Changing a nanobody against integration host factor

The target is the actinobacterial-type integration host factor of an unclassified Rhodococcus, possibly a single domain of it: MADVPALTSEERAEAWAKAAAIRKARRDILLAVQTGQLTVSDVLEHAETNAIVSKTWVSALMKALPGADAVWASQILKELSIADNQRIGGLSAKQRQDLLGITTRRWDRGG

The starting nanobody, numbered sequentially along its chain, is: QVQLVESGGGSVQAGGSLRLSCAASGYTDIIAVMGWFRQAPGKEREGVAALLVLSGRTYYADSVKGRFTVSLDNAKNTVYLQMNSLKPEDTALYYCAASFSFQVPFSRVSDFDYWGQGTQVTVSA

A model of the two together, with the target as the first chain:
């Protein structure tokens, strides 16, 4: 087998740009949740179809909700048996339903 | 990297319909907004319609409301623009565009990160 070549300068730059784009996209999704442009339901519906959503920690989603803080988020995750490092894509159907129920009661105040 | 390829342009008489398609490929998970813009000869490129990918929420320019419908097929990463009741004023080069910012309405070209090459729509009187 021929030696595996090191990454070129172009390949390294592309990898850095992709990583930066992923970080920005995740931040923007969470900001959209905080501002109400996305609901928890919108995000969870893409748990298996969007890799950025799938790989986002549930704790980060919870902390993005308006009025949420780290203490509340931690308490909810513990109550629902969701680990601190649980990714959205790894949630069971029951965990998703439970999470939606709690977050819908808090944020679904329209009419 | 994201690549956008438009199709479905053509010539129709006023009152007719066309359906444009825009297939997205590459790292499409970063796309927050898919939009349609158009540019008539001698005019600036203008927003026509936009769709927020994760919510499905749509936005339209006033000039096309009720006549155009934007939609998304997530499985194919393809956005469509159904254009009904076409008018000669709709004649333009139509561009598909993508943004990874959720705060972008469809009206600002500078807020879109990726662009297709355009597909011509010609509406004769």
């Amino acid at each position: 087998m021929a030696d595996v070549p090191a990454l070129t300068s172009e390949e390294r730059a592309e990898a850095w740009a992709k990583a930066a784009a992923i970080r920005k996209a995740r931040r923007d999704i969470l900001l959209a949740v905080q501002t109400g442009q996305l609901t928890v339901s919108d995000v969870l519906e893409h748990a298996e179809t969007n890799a950025i959503v799938s790989k986002t920690w549930v704790s980060a989603l919870m902390k993005a909700l308006p009025g949420a803080d780290a203490v509340w988020a931690s308490q909810i995750l513990k109550e629902l048996s969701i680990a601190d490092n649980q990714r959205i894509g790894g949630l069971s159907a029951k965990q998703r339903q439970d999470l939606l129920g709690i977050t819908t009661r808090r944020w679904d105040r329209g009419g | 990297q994201v690549q956008l390829v438009e199709s479905g342009g053509g010539s129709v008489q006023a009152g007719g319909s066309l359906r444009l398609s825009c297939a997205a490929s590459g790292y499409t998970d970063i796309i927050a907004v898919m939009g349609w813009f158009r540019q008539a000869p001698g005019k600036e490129r203008e927003g026509v319609a936009a769709l927020l990918v994760l919510s499905g929420r749509t936005y339209y320019a006033d000039s096309v409301k009720g006549r155009f419908t934007v939609s998304l097929d997530n499985a194919k990463n393809t956005v469509y623009l159904q254009m009904n009741s076409l008018k000669p004023e709709d004649t333009a080069l139509y561009y598909c565009a993508a943004s990874f910012s959720f705060q972008v309405p469809f009206s600002r070209v500078s807020d879109f990160d990726y662009w297709g090459q355009g597909t011509q729509v010609t509406v004769s009187a």

Nothing here is measured in a lab: the structures are predicted, and each effect is judged by a computed score.

Trial 1. Problem: What happens when the binder's Asp29, in CDR1, changes to Phe? Solution: Predicted affinity decreases sharply, and the starting design remains the baseline. Asp29 lies against the target's Asn50, Ala51 and Ile52, hydrogen bonding through its backbone to Asn50 and through its side chain to the backbone of Ala51. Phe cannot make that side-chain bond, which may partly explain why the variant has no reliable pose.

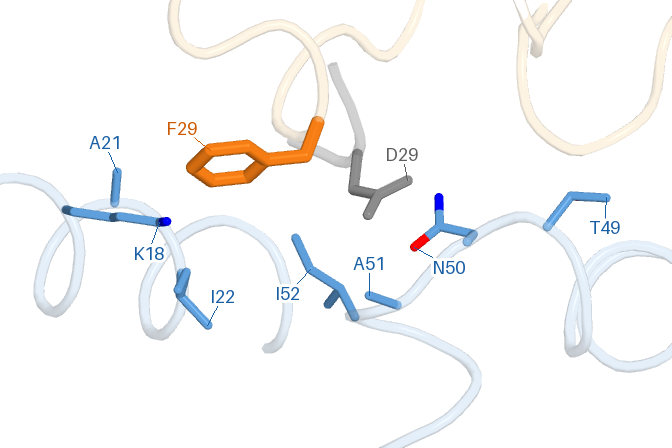
Asp29 to Phe near target Asn50, Ala51 and Ile52, with the old side chain gray, the new one orange and target residues blue. In every panel, a dashed line is a polar contact in that particular model; a bond that most other predictions lack is treated as absent in the text.

Trial 2. Problem: How does the binder fare with Phe100 to Leu in CDR3? Solution: Predicted binding is improved, and Leu100 enters the baseline. Phe100 rests on the target's Lys24, whereas the smaller Leu only grazes Lys24 and Asp28. The ring is evidently dispensable, though these contacts do not explain the gain.

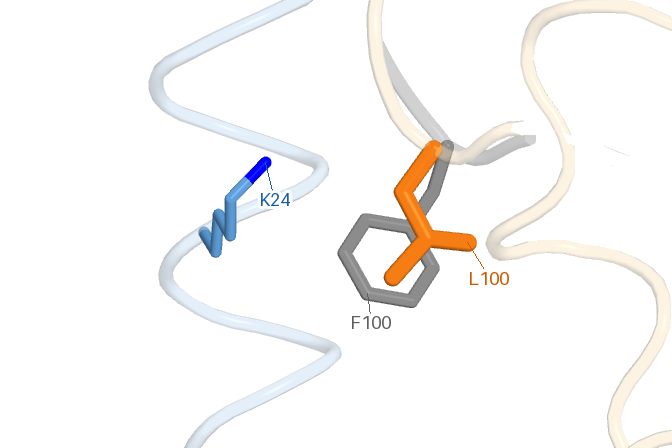
Phe100 to Leu beside target Lys24.

Trial 3. Problem: What follows from Asp29 to Glu and Ile30 to Leu in CDR1, with Arg57 to Tyr in CDR2? Solution: The variant is far inferior by the score and is dropped. No dependable pose emerges. In the baseline, Ile30 sits on the target's helix at Ala21 and Ala25, while Arg57 just brushes target Gln37. Glu keeps the charge of Asp29 but may be too long for its hydrogen bond, although none of the changes is isolated.

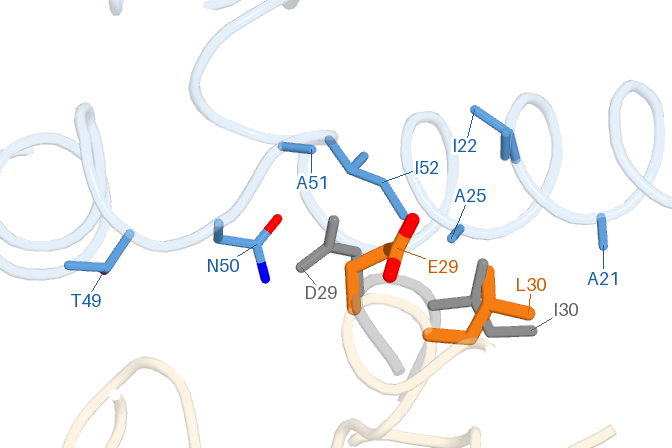
Asp29 to Glu and Ile30 to Leu near target Ala21, Ala25, Asn50, Ala51 and Ile52.

Trial 4. Problem: Does Ser99 to Ala in the binder's CDR3 matter? Solution: Predicted binding is essentially unchanged, so the baseline keeps Ser99. Neither side chain makes lasting contact with the target, and the hydroxyl seems to contribute little.

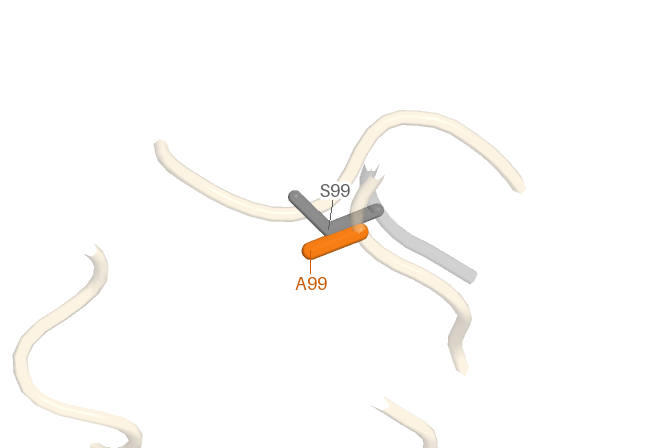
Ser99 to Ala, with no target residue close enough to draw.

Trial 5. Problem: What is the effect of Met34 to Leu in CDR1, with Phe102 to Tyr and Ser107 to Asn in CDR3? Solution: Predicted affinity increases, and all three changes are carried forward. Tyr102 keeps the ring's packing against the target's Asp28, Ile29, Ala32 and Leu38, a largely nonpolar patch, and adds a hydrogen bond from its own backbone to target Gln37. Binder positions 34 and 107 have no stable target contact before or after. The new bond is a plausible contributor, but the credit belongs to the set.

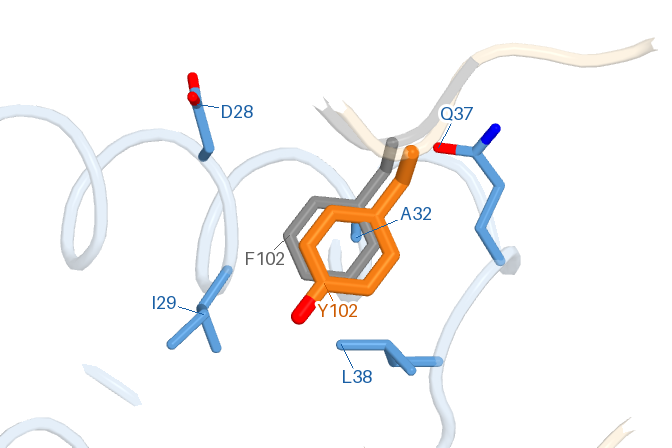
Phe102 to Tyr among target Asp28, Ile29, Ala32, Gln37 and Leu38.

Trial 6. Problem: What comes of pairing Tyr27 to Gln in CDR1 with Leu52 to Val in CDR2? Solution: The pair is superior by the score and joins the baseline. Like Tyr, Gln27 leans on the target's Lys18, but its flexible amide also hydrogen bonds to that residue's backbone. Binder position 52 stays marginal, trading a light touch on target Gln37 for one on Leu38. The added bond may help, though neither change is tested alone.

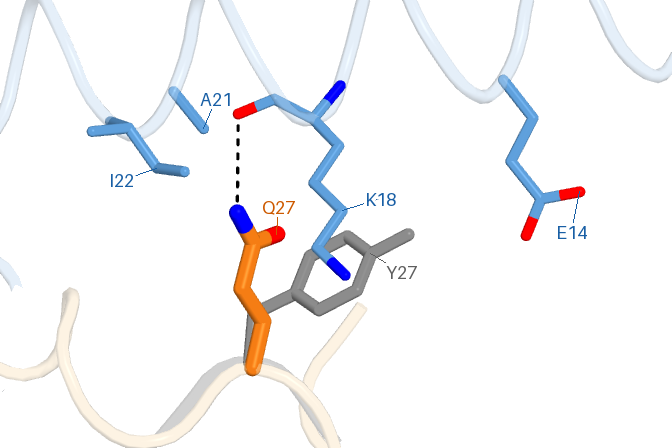
Tyr27 to Gln near target Glu14, Lys18, Ala21 and Ile22.

Trial 7. Problem: What does Leu54 to Ile, in the binder's CDR2, do? Solution: Predicted binding is reduced, and Leu54 stays. Leu nestles against the target's Ile29, Leu38 and His46, with its backbone hydrogen bonded to His46. Ile keeps this packing and reaches target Asp42, but the His46 bond disappears, as does the bond from binder Asp29 to target Ala51. Branching closer to the backbone may shift how the binder sits.

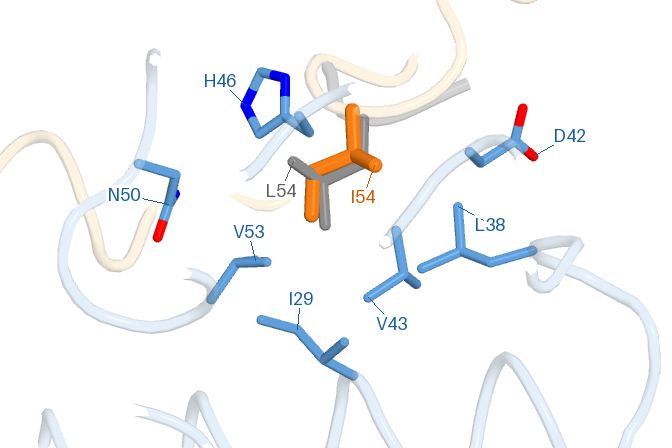
Leu54 to Ile among target Ile29, Leu38, Asp42 and His46.

Trial 8. Problem: And what about Leu54 to Glu? Solution: Predicted affinity decreases steeply, so the baseline stands. The variant cannot be placed on the target with confidence. A carboxylate is costly to bury, and it is probably a poor substitute for Leu against the target's nonpolar Ile29 and Leu38, with acidic Asp42 nearby.

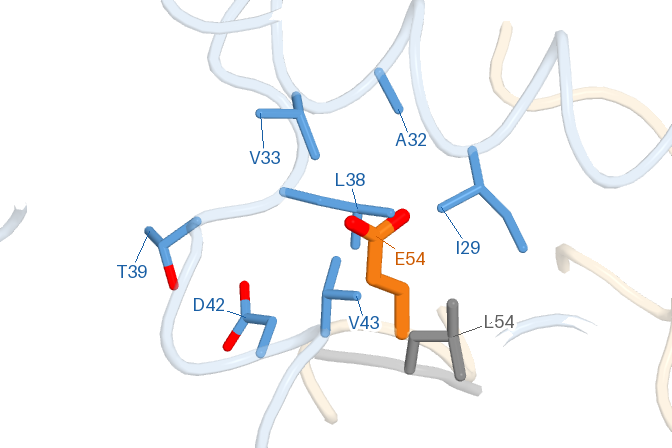
Leu54 to Glu, overlaid on the baseline pose, near target Ile29, Leu38 and Asp42.

Trial 9. Problem: How does the binder respond to Ser55 to Glu in CDR2 with Tyr102 to Gly in CDR3? Solution: By the score, this variant is much inferior, and it is set aside. Its pose is uncertain. Ser55 lies against the target's Asp42, which could repel Glu, while Gly removes the ring that covers target Ile29, Ala32 and Leu38. Either change could be responsible.

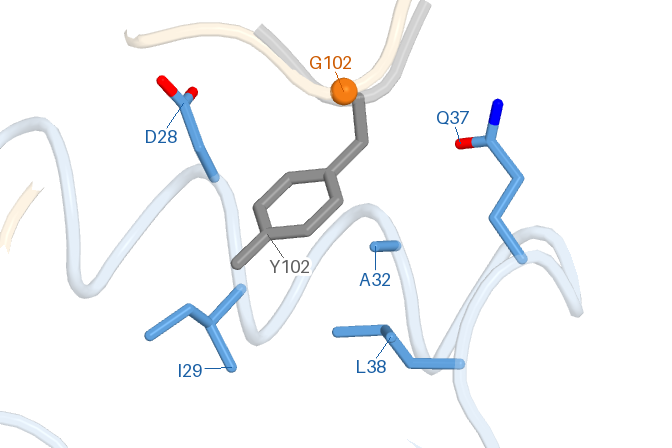
Tyr102 to Gly, overlaid on the baseline pose, near target Asp28, Ile29, Ala32 and Leu38.

Trial 10. Problem: What if Ser55 to Glu comes with Tyr102 to Phe instead? Solution: Predicted binding is again greatly reduced, and neither change is kept. Even with a ring at binder position 102, no trustworthy pose appears. Since Phe102 packs against the target in earlier designs, suspicion falls on Glu55 beside target Asp42, though Glu55 is never tried alone.

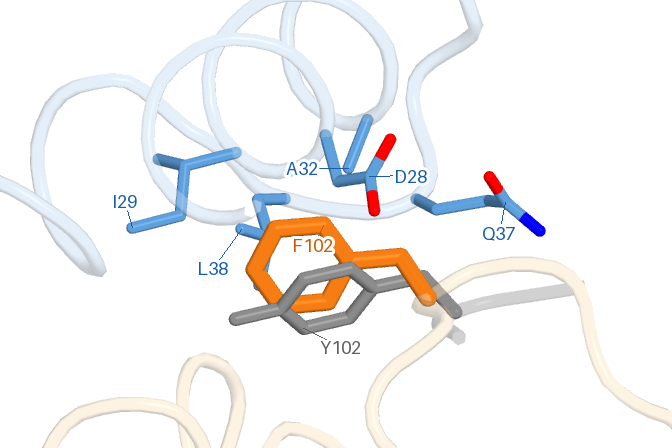
Tyr102 to Phe, overlaid on the baseline pose, near target Ile29, Ala32, Gln37 and Leu38.

Trial 11. Problem: What results from Asp29 to Asn with Ile30 to Val in CDR1? Solution: Predicted affinity decreases, and the baseline holds. Val30 still rests on the target's Ala21 and Ala25. Asn29 retains contact with target Ile52 but loses the packing on Asn50 and the hydrogen bonds to Asn50 and Ala51. This suggests that a neutral amide cannot replace the carboxylate, although Val30 may share the cost.

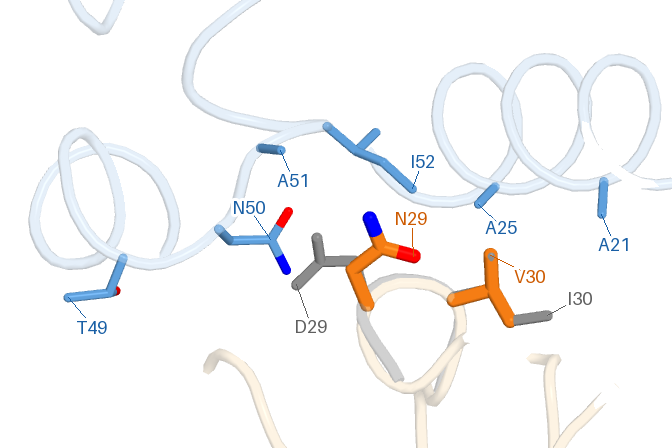
Asp29 to Asn and Ile30 to Val near target Ala21, Ala25, Asn50, Ala51 and Ile52.

Trial 12. Problem: What is the effect of the binder's Ser55 to Tyr on its own? Solution: The variant is far inferior by the score, so Ser55 remains. No convincing pose is found. The small, polar Ser fits against the target's Asp42, where a bulky ring may lack room.

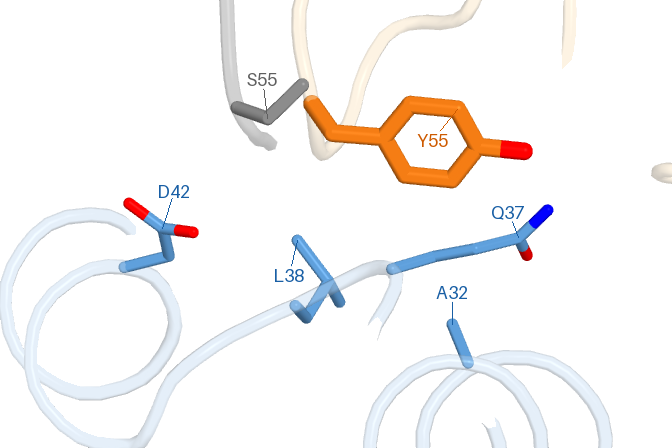
Ser55 to Tyr near target Ala32, Gln37, Leu38 and Asp42.

Trial 13. Problem: How does Ser55 to Leu compare with the baseline? Solution: Predicted affinity decreases greatly, and the change is discarded. The binder again lacks a reliable placement. Leu is smaller than Tyr but still larger than Ser, and it brings a greasy group to the target's charged Asp42. Size is the likeliest shared problem.

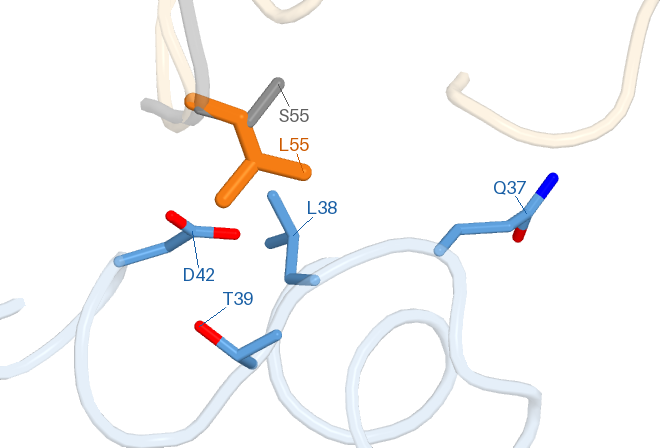
Ser55 to Leu, overlaid on the baseline pose, near target Gln37, Leu38, Thr39 and Asp42.

Trial 14. Problem: Back in CDR1, what does Asp29 to Tyr do? Solution: Predicted binding is reduced, so Asp29 stays. Tyr packs against the target's Ile22 and Ile52 and keeps the backbone hydrogen bond to Asn50, but forfeits the bond to Ala51. Elsewhere, binder Arg57 gains a hydrogen bond to the backbone of target Gln37, while binder Ile30 leaves target Ala21. The new contacts apparently fail to repay those lost. Tyr holds a pose where Phe in trial 1 does not, but their baselines differ.

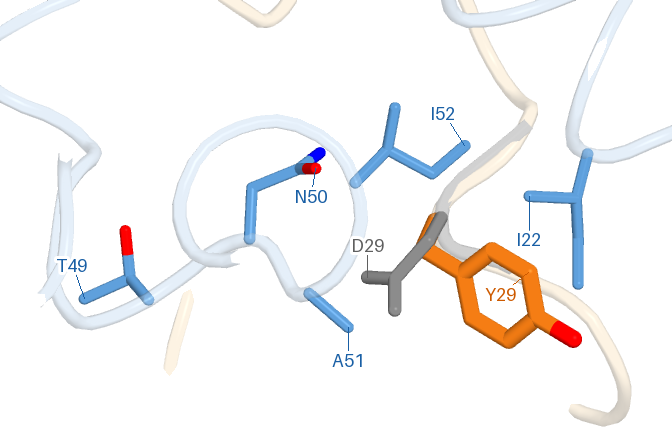
Asp29 to Tyr near target Ile22, Asn50, Ala51 and Ile52.

Trial 15. Problem: What happens with Gln27 to Asn in CDR1 and Ser55 to Ile in CDR2? Solution: The pair is markedly inferior by the score and is not adopted. The shorter Asn27 loses the hydrogen bond to the target's Lys18, only skimming Lys18 and Ala21. Ile55 spreads over target Leu38, Asp42 and His46, yet binder Leu54 loses target Ile29, and binder Asp29 loses its Asn50 packing and Ala51 bond. Extra bulk at position 55 may displace neighboring contacts, but the two changes cannot be separated.

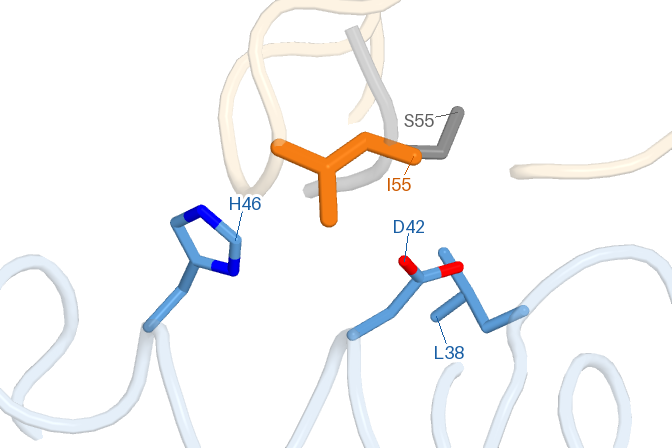
Ser55 to Ile against target Leu38, Asp42 and His46.

Trial 16. Problem: What follows from Leu54 to Arg in CDR2 with Val104 to Thr in CDR3? Solution: Predicted binding is strongly reduced, leaving the baseline as it is. The pose becomes unreliable. Val104 has no persistent target contact, so the likelier cause is Arg54, which brings a long, charged side chain to the target's nonpolar Ile29 and Leu38. An indirect effect of Thr104 remains possible.

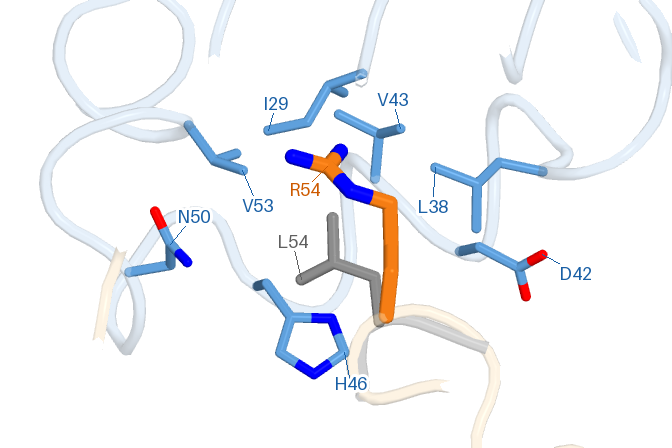
Leu54 to Arg, overlaid on the baseline pose, near target Ile29, Leu38, Asp42 and His46.

Trial 17. Problem: How does the binder fare with Asp29 to Leu in CDR1 and Leu54 to Gly in CDR2? Solution: A large decrease in predicted affinity follows, and both changes are dropped. No pose is well supported. Leu29 has no polar side chain to offer the target's Ala51, and Gly54 has nothing to set against target Ile29 and Leu38. Both losses may count.

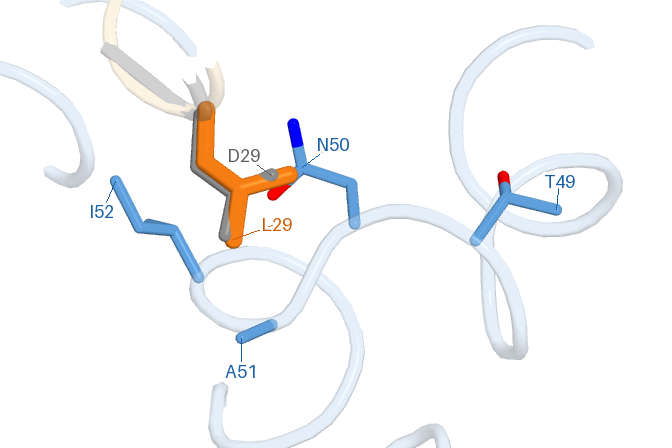
Asp29 to Leu, overlaid on the baseline pose, near target Thr49, Asn50, Ala51 and Ile52.

Trial 18. Problem: What comes of Ile30 to Met in CDR1, with Val52 to Phe and Ser55 to Ile in CDR2? Solution: This variant is far inferior by the score and does not replace the baseline. It has no dependable pose. The changes put longer or bulkier side chains by the target's Ala21 and Ala25, Leu38 and Asp42, respectively. Crowding is plausible, but no single change can be blamed.

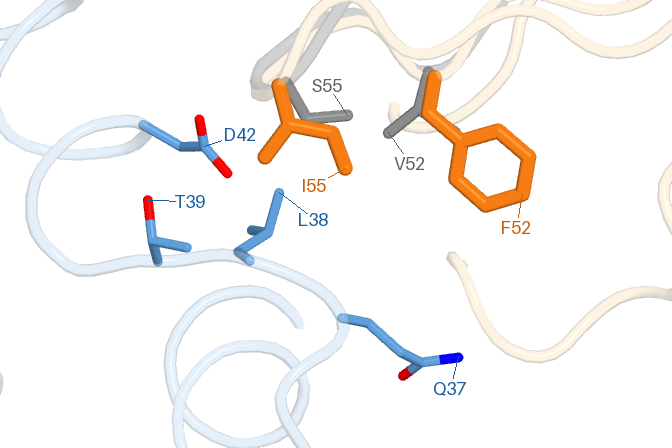
Ser55 to Ile and Val52 to Phe, overlaid on the baseline pose, near target Gln37, Leu38, Thr39 and Asp42.

The best design is the one from trial 6, with a confidently modelled interface, and it is far superior to the start by the score. It carries Tyr27 to Gln, Met34 to Leu, Leu52 to Val, Phe100 to Leu, Phe102 to Tyr and Ser107 to Asn.

Its sequence is: QVQLVESGGGSVQAGGSLRLSCAASGQTDIIAVLGWFRQAPGKEREGVAALVVLSGRTYYADSVKGRFTVSLDNAKNTVYLQMNSLKPEDTALYYCAASLSYQVPFNRVSDFDYWGQGTQVTVSA

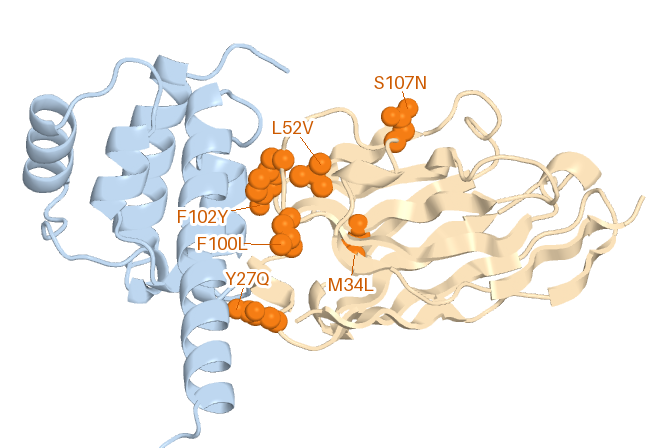
The final complex, with the target pale blue, the binder pale orange and the side chains that differ from the start as orange spheres.

Against this target, the predictions favor nonpolar packing flanked by hydrogen bonds. Binder Leu54 and an aromatic ring at position 102, Tyr in the best design, cover the patch around the target's Ile29 and Leu38, while their backbones bond to target His46 and Gln37. In CDR1, the short, acidic Asp29 is favored against target Asn50, Ala51 and Ile52. Nonpolar Ile30 on target Ala21 and Ala25 and the amide of Gln27 at target Lys18 complete that side, though neither is tested alone. Binder position 55 appears to need a small, polar Ser beside target Asp42, and position 100 does better with Leu than with Phe.

The predictions argue against replacing the binder's Asp29, enlarging Ser55, or putting charge or a branch near the backbone at position 54. Extra packing is not favored when it costs the hydrogen bonds already in place.